# Edits to an antibody Fv against Treponema pallidum CheY

The target was the chemotaxis protein CheY from Treponema pallidum: MISKQDFPTINDRVPAGQKPNGAPYRVLVVDDSMFVSKQIGQILTSEGYEVADTAVDGVDGVEKYKAMSPGVDLVTMDITMPKMDGITALEKILEFDKNAKVVIISALGKEELVKKALLLGAKNYIVKPLDRKKVLERIASVLK

The starting Fv, numbered sequentially along each chain, was: VH: QVQLQESGPGLVKPSETLSLTCTVSGFSVTFSNYHWVRQAPGKGLEWLGVILNSDFKDYNTPFTSRLTISVDTSKNQFSLKLSSVTAADTAVYYCARGERTAIEHWGQGTLVTVSS VL: EIVLTQSPDFQSVTPKEKVTITCRASQSIGSFVHWYQQKPDQSPKLLIKHTTTLESGIPSRFSGSGSGTDFTLTINSLEAEDAATYYCQQTISLPLTFGQGTKLEIK

Predicted structure:
Amino acid sequence: MISKQDFPTINDRVPAGQKPNGAPYRVLVVDDSMFVSKQIGQILTSEGYEVADTAVDGVDGVEKYKAMSPGVDLVTMDITMPKMDGITALEKILEFDKNAKVVIISALGKEELVKKALLLGAKNYIVKPLDRKKVLERIASVLK
Amino acid sequence: QVQLQESGPGLVKPSETLSLTCTVSGFSVTFSNYHWVRQAPGKGLEWLGVILNSDFKDYNTPFTSRLTISVDTSKNQFSLKLSSVTAADTAVYYCARGERTAIEHWGQGTLVTVSS
Amino acid sequence: EIVLTQSPDFQSVTPKEKVTITCRASQSIGSFVHWYQQKPDQSPKLLIKHTTTLESGIPSRFSGSGSGTDFTLTINSLEAEDAATYYCQQTISLPLTFGQGTKLEIK
């Protein structure tokens, strides 16, 4: 297991997860799979993002977003979850905060759901299996 | 800031292909929704299609067989091809950007005349 | 496909009056309704997004309201520069659609 602390910062590169003021971007990770949530969290932490919290379904995700607002810079949101799916959770978060930045996490072959999410206001999407480079690239594009 | 500029021939012969390019500056063509909208002289706005996040295309129903929207990420451009044009396709063509749902940024429009 | 029907098609209005333009959807579109202004020989300009949110730089005399299938654009105290054609648009589902337009002229 390799952590961010195992890599020296000798080049003084600013991590992609760091705001201009030096504080980490704070991410809410919403996924019903503990393995996927941990995987996303490890990828994010490796570039200096902070995982503010994790949520196990859409209802949990919406509640935690509201409770932490305005303290969440970005949400990663799985589409298929029990109780409330990611499309519905996206709609509810944007209804609460029109400036919310949501990146959808999708299984392969769910193109119509990804289109729906993008139309409704998702800022980007990521298709499983998770690739560190692609995850970081798509998240960074949302945070400019 | 974000600017969109249409370019292409202003005159197209019937039965040929109308081809337009939109050059985007101030923002990447890769991570937003880009539209084509047209307006026949004296008529209302007609949505033609969209490319969502540079990956997904959708076209208005009457145009599904004639319309192609494509993106060139290396040039930061997206384009329109409309085949088999007739006089009914004479219009001002707008390229446009919608960050989420509403269309915030519009090109200035380019008139394309289809002369018989 | 969701049809948007605007009313009226045309209106001649005296300055300083209140103007109301309606947009009726053929099915529920939530709050995904946007309003555009188009002056002669110009590109459309976004006025209001998501039913009620005024776009930056747009005068406060413009406001939007409605829900479900019935939506309204209101201009409080019309100015001469407001002579234009106004369009509503829905973005809840593809294909995206515009209303047929409402032309406002100043008496």

All structures and effects on binding came from computation rather than experiment.

(1) Heavy K57Y with light T91F ranked worse than the starting design, which remained the running best. Heavy Y57 only grazed target K115, as the lysine had, and light F91 made just marginal contact with target L119 and L120. Meanwhile heavy L52 lost its packing against target K115, and heavy T101 against target L120, suggesting that the added rings disturbed their neighbours for little return.

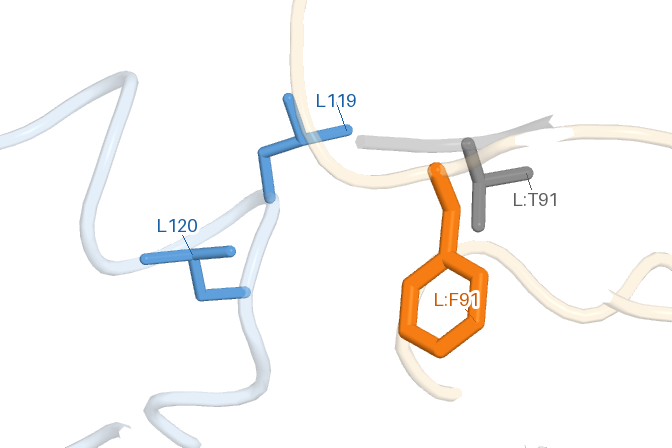
Light T91F is shown with target L119 and L120, with the old side chain gray, the new one orange and target residues blue. In every panel, a dashed line is a polar contact in that particular model; the description keeps to bonds found in a majority of the models.

(2) Heavy G98N with heavy T101D was predicted to be advantageous, and this mutant became the running best. Where glycine had made no steady contact, heavy N98 hydrogen-bonded to the backbone of target L119, a role that suits an amide. Heavy D101 still rested against target L120. The new bond may have anchored the loop, although heavy E99 and R100 lost polar contacts and neither edit was tested alone.

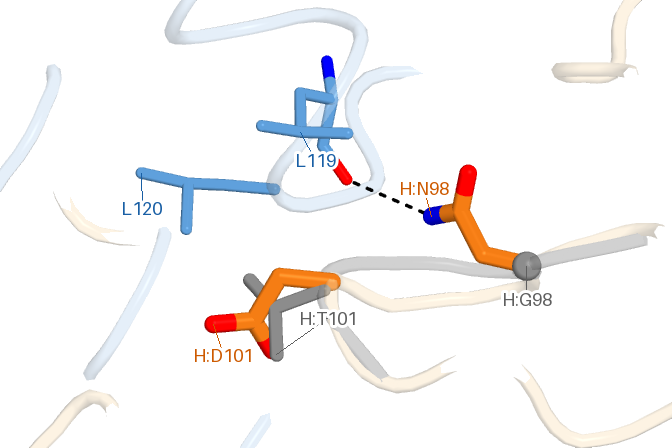
Heavy G98N and T101D are shown with target L119 and L120, the old binder overlaid on the new pose.

(3) Heavy F56H with heavy D58W ranked far worse than the running best. Histidine kept most of the phenylalanine's packing and added hydrogen bonds to target E111 and Y125. Tryptophan, however, replaced a salt bridge to target K115 with glancing contact, making the lost charge pair a plausible cause.

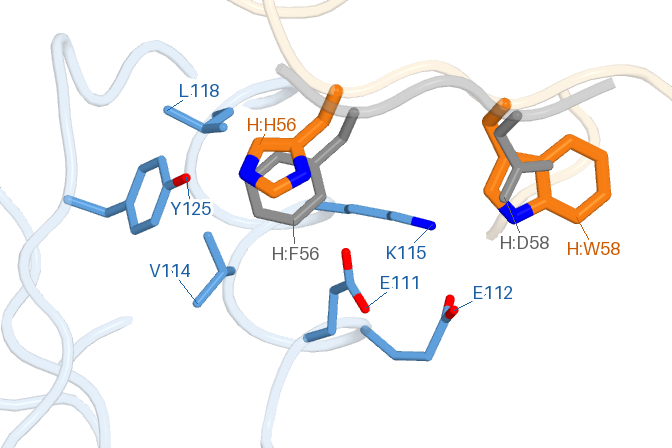
Heavy F56H and D58W are shown with target E111, E112, V114, K115, L118 and Y125.

(4) Heavy F56N with heavy D58L was predicted to be severely damaging. The edits removed a ring that had lain across target E111, V114, K115, L118 and Y125, along with the acid paired with target K115. No reliable pose emerged, so the new contacts could not be assessed.

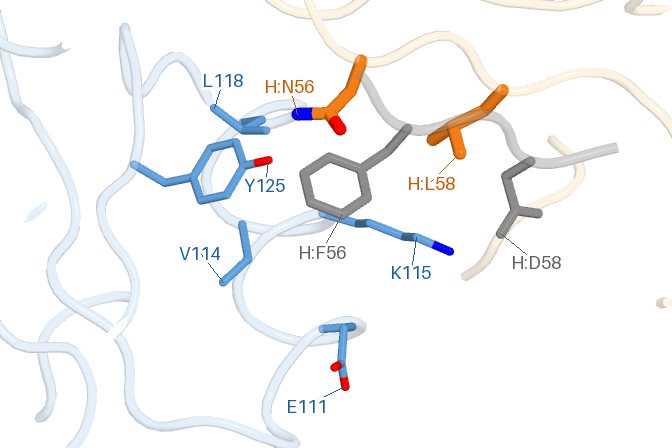
Heavy F56N and D58L are shown with target E111, V114, K115, L118 and Y125.

(5) Heavy D58E with light L94F ranked better, and both edits were carried forward. The longer glutamate kept the salt bridge to target K115 and now also packed against that lysine, despite remaining near the like-charged target E112. Light F94 reached target L119 as well as K115. Either edit, or both, may have helped by covering more surface while preserving the charge pair.

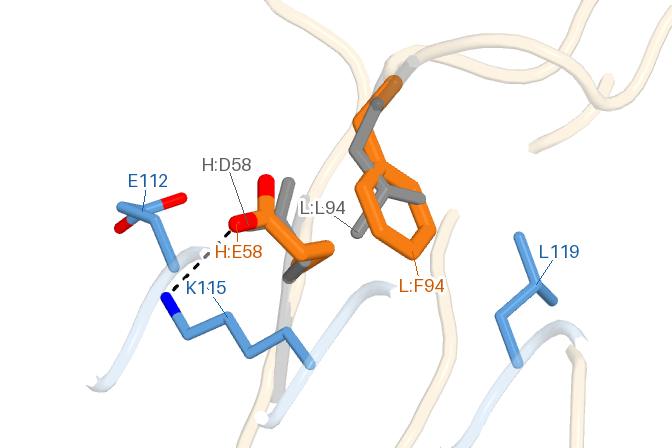
Heavy D58E and light L94F are shown with target E112, K115 and L119.

(6) Light F32Y with light I92K was predicted to be tolerated, leaving the running best unchanged. Light Y32 exchanged packing against target E91 for a hydrogen bond and stayed against target L120. Light K92 bonded to target K116 through its own backbone. Packing lost by heavy F31 and L52 may have offset these additions.

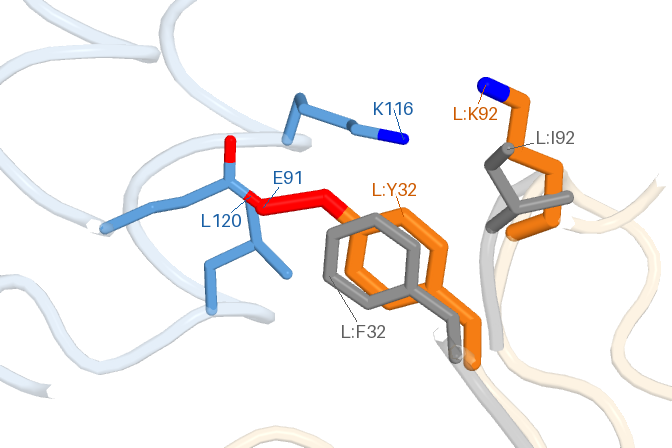
Light F32Y and I92K are shown with target E91, K116 and L120.

(7) The mutant carrying heavy F31E and heavy R100E ranked worse. Heavy F31 had packed against target N124 and S141, and heavy R100 against target L94, whereas both glutamates merely skimmed the surface. Glutamate is smaller than either original residue and favors contact with water, which may explain the lost packing.

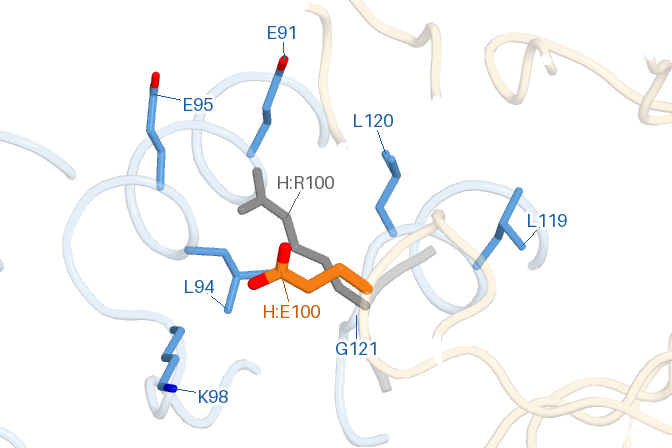
Heavy R100E is shown with target E91, L94, E95, K98, L119, L120 and G121.

(8) Heavy D55E with light F32Y was predicted to be slightly advantageous and became the running best. Heavy E55 retained the aspartate's hydrogen bond and packing with target Y125 and its salt bridge to target R138. The hydroxyl of light Y32 allowed a hydrogen bond to target E91, this time with packing against both target E91 and L120 intact. Since light F32Y had also appeared in the neutral mutant 6, the small gain could not be assigned to it alone.

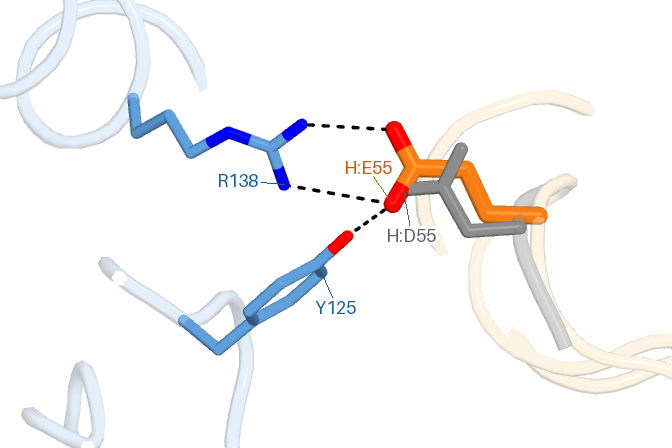
Heavy D55E is shown with target Y125 and R138.

(9) Heavy F56L with heavy K57T ranked about level with the running best and was not kept. Leucine covered less than the ring, packing only against target K115 and Y125. A hydrogen bond from the heavy T57 backbone to target K115, and salt bridges from heavy E99 and R100 to target K123 and E91 respectively, may have compensated.

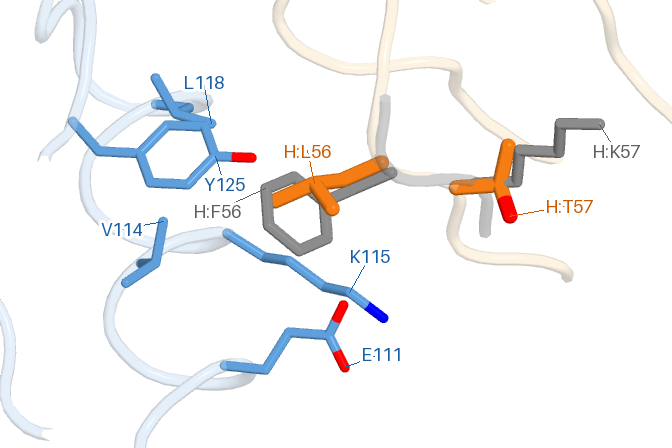
Heavy F56L and K57T are shown with target E111, V114, K115, L118 and Y125.

(10) Combining heavy K57T with light I92K was predicted to be damaging. Contacts at the edited sites did not explain this: heavy T57 still only brushed target K115, and light K92 kept the backbone hydrogen bond to target K116. Elsewhere, heavy D101 lost its packing and backbone bond with target L119, pointing to a possible indirect effect.

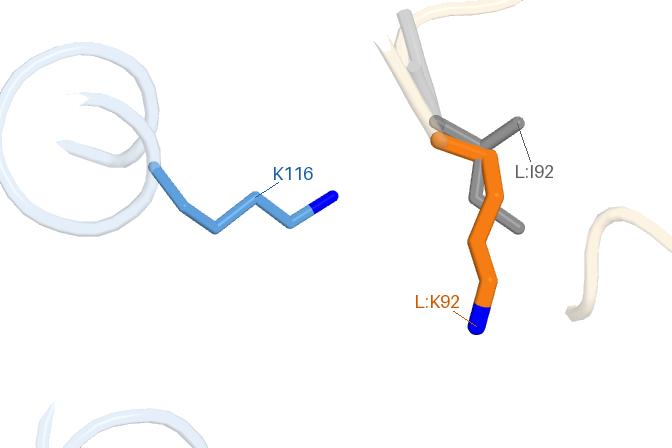
Light I92K is shown with target K116.

(11) Heavy N53E with heavy E58N ranked far worse. Heavy E53 lay against target L118 and K123 but lacked the asparagine's hydrogen bond to target N124. The neutral heavy N58 gave up both the salt bridge and the packing with target K115. The result echoed the earlier removals of this acid, though either edit could have contributed.

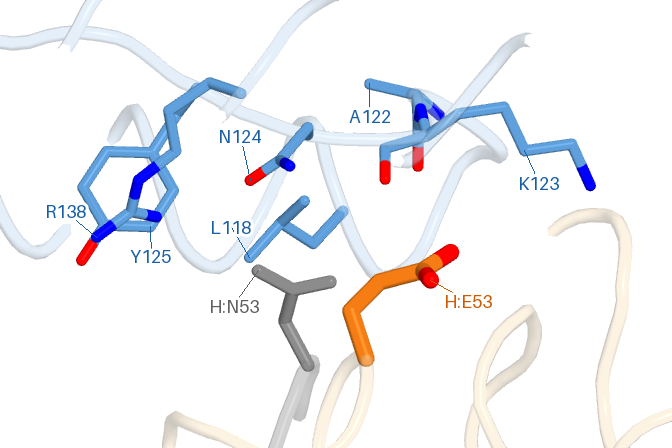
Heavy N53E is shown with target L118, A122, K123, N124, Y125 and R138.

(12) Heavy F56R with heavy R100H was predicted to be tolerated, but did not displace the running best. Heavy R56 lost packing against target V114, K115 and L118 while gaining a salt bridge to target E111 and a hydrogen bond to target Y125. Heavy H100 stayed against target L94 and bonded to the backbone of target K98. Polar contacts apparently made up for the reduced hydrophobic coverage.

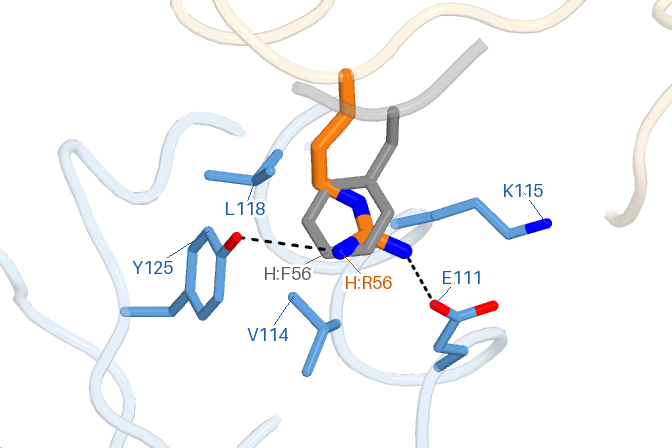
Heavy F56R is shown with target E111, V114, K115, L118 and Y125.

(13) The pairing of heavy F56Y and heavy E99N ranked slightly worse. Tyrosine covered the same target residues as phenylalanine, with no target hydrogen bond for its hydroxyl. Heavy N99 bonded to target K123, whereas the glutamate had only grazed target G121. These contacts gave no clear reason for the small decline, although heavy D101 lost its packing against target L119.

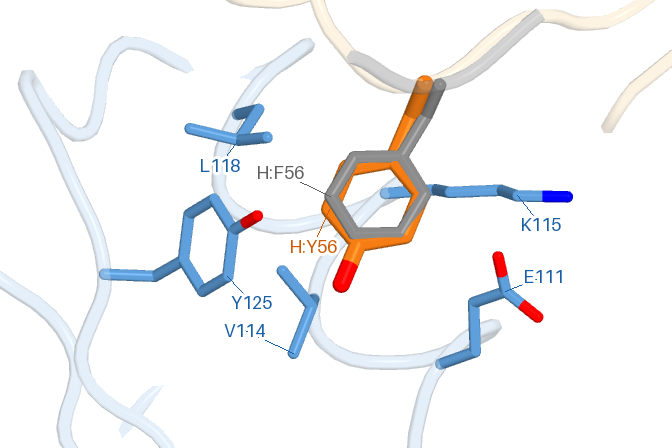
Heavy F56Y is shown with target E111, V114, K115, L118 and Y125.

(14) Heavy H35W with light Y32K was predicted to be damaging. Tryptophan, like histidine, scarcely reached target L119. Light K32 formed a salt bridge to target E91 but surrendered the ring's packing against target E91 and L120, and light F94 no longer packed against target L119. The new charge pair seemingly could not replace this nonpolar contact.

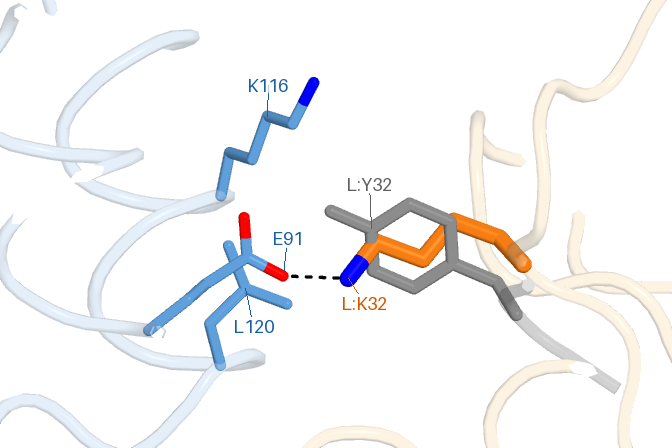
Light Y32K is shown with target E91, K116 and L120.

(15) With heavy F31K and heavy N98L, the design ranked worse. Heavy K31 traded packing against target S141 for a hydrogen bond to its backbone. Heavy L98, having no polar side-chain group, could not keep the bond to the target L119 backbone, and heavy D101 also lost its hold on that residue. This fitted an anchoring role for the asparagine without isolating it.

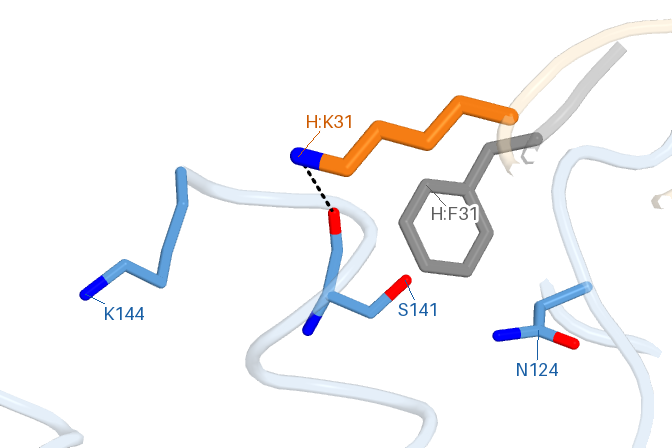
Heavy F31K is shown with target N124, S141 and K144.

(16) Heavy F56L with light T51A was predicted to be tolerated, and the running best stood. Leucine here packed against target E111, V114, K115 and Y125, missing only target L118. Light position 51 made no steady contact before or after. Together with mutant 9, this suggested that heavy position 56 did not require an aromatic ring.

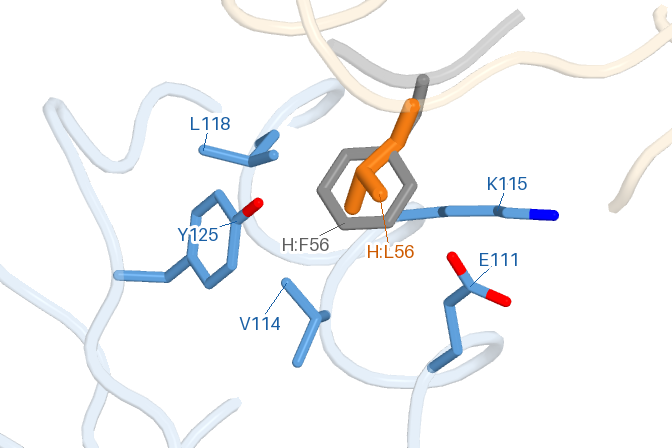
Heavy F56L is shown with target E111, V114, K115, L118 and Y125.

(17) Heavy E55V with light T91D ranked far worse. The short, nonpolar valine lost the salt bridge to target R138 and the hydrogen bond and packing with target Y125. Light D91 made firmer contact with target K116 and L119, but heavy D101 lost contacts with target L119 and L120. Both the missing acid and the disturbed loop were plausible causes.

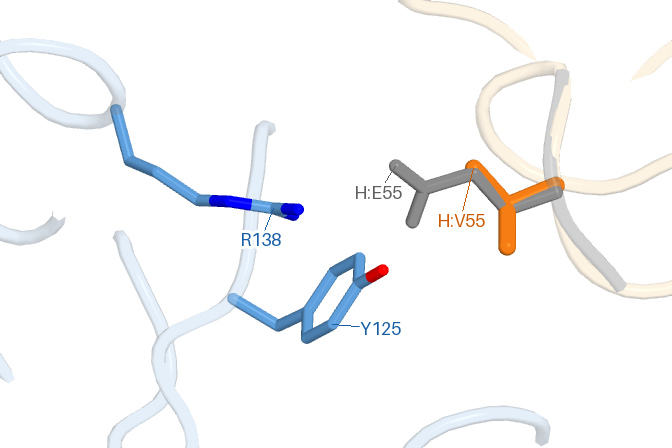
Heavy E55V is shown with target Y125 and R138.

(18) Heavy L52D with heavy N98F was predicted to be severely damaging. Heavy L52 had nestled against target K115, L118 and L119, a largely nonpolar setting where burying a carboxylate would probably be costly. Phenylalanine could not supply the hydrogen bond from heavy N98 to target L119. The mutant could not be placed with confidence, so these explanations rested on the old contacts alone.

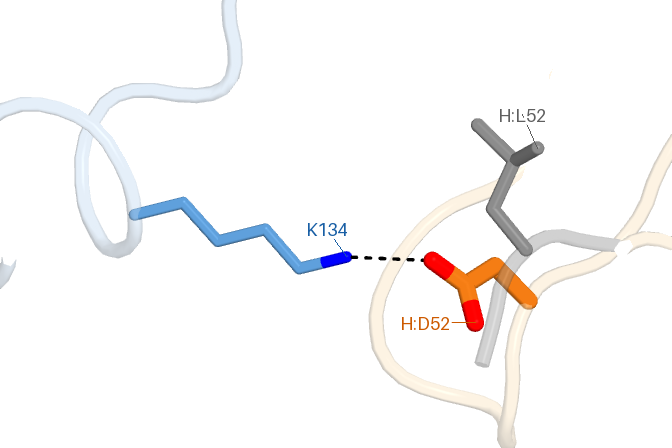
Heavy L52D is shown with target K134, the old binder overlaid on the new pose.

(19) Heavy E58Y with heavy R100F ranked far worse. Tyrosine lost the salt bridge to target K115 and only brushed that residue, while heavy F100 packed against target K98 instead of L94. Heavy N98 and D101 also lost their bonds to the target L119 backbone, so two likely anchors disappeared together.

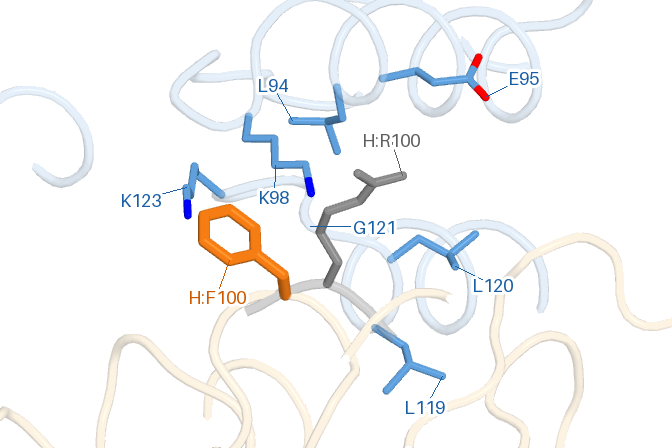
Heavy R100F is shown with target L94, E95, K98, L119, L120, G121 and K123.

The best design overall was mutant 8, which ranked far better than the start and had a confidently predicted interface. It carried heavy D55E, D58E, G98N and T101D with light F32Y and L94F.

Its sequence was: VH: QVQLQESGPGLVKPSETLSLTCTVSGFSVTFSNYHWVRQAPGKGLEWLGVILNSEFKEYNTPFTSRLTISVDTSKNQFSLKLSSVTAADTAVYYCARNERDAIEHWGQGTLVTVSS VL: EIVLTQSPDFQSVTPKEKVTITCRASQSIGSYVHWYQQKPDQSPKLLIKHTTTLESGIPSRFSGSGSGTDFTLTINSLEAEDAATYYCQQTISFPLTFGQGTKLEIK

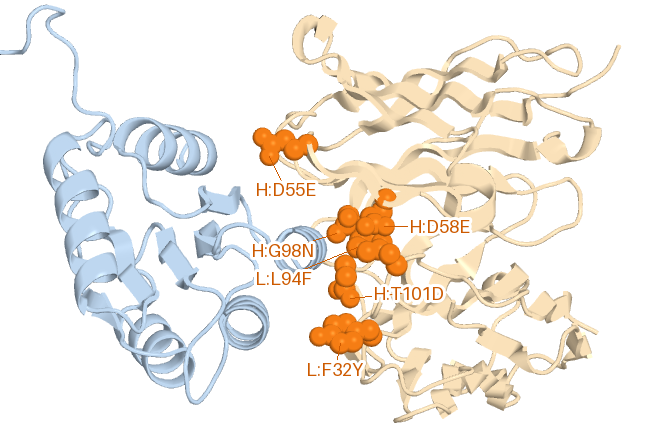
The final complex is shown with the target pale blue, the binder pale orange and side chains that differ from the start as orange spheres.

Overall, the predictions favored a binder that covered target L118, L119 and L120 with nonpolar side chains and met the flanking positive charges with acids. Heavy L52 and light F94 and L96 supplied much of that cover, while a ring at light 32 spanned target E91 and L120. The most consistent preference was for an acid at heavy 58, facing target K115: every mutant lacking it ranked far worse, although each carried a second edit. An acid at heavy 55 likewise suited target R138 and Y125. Asparagines at heavy 53 and 98 provided hydrogen bonds to target N124 and the L119 backbone respectively, with heavy D101 also holding target L119 and L120. Heavy 56 was more permissive, accepting phenylalanine, leucine or arginine against target Y125 and its neighbours.

Within the limits of paired edits, the predictions disfavored removing either acid, placing a negative charge at heavy 52 or 53, making heavy 98 hydrophobic, or exchanging the rings at heavy 31 and light 32 for charged residues. They also gave no support for adding bulky rings at heavy 35, heavy 57 or light 91, where the side chains scarcely reached the target.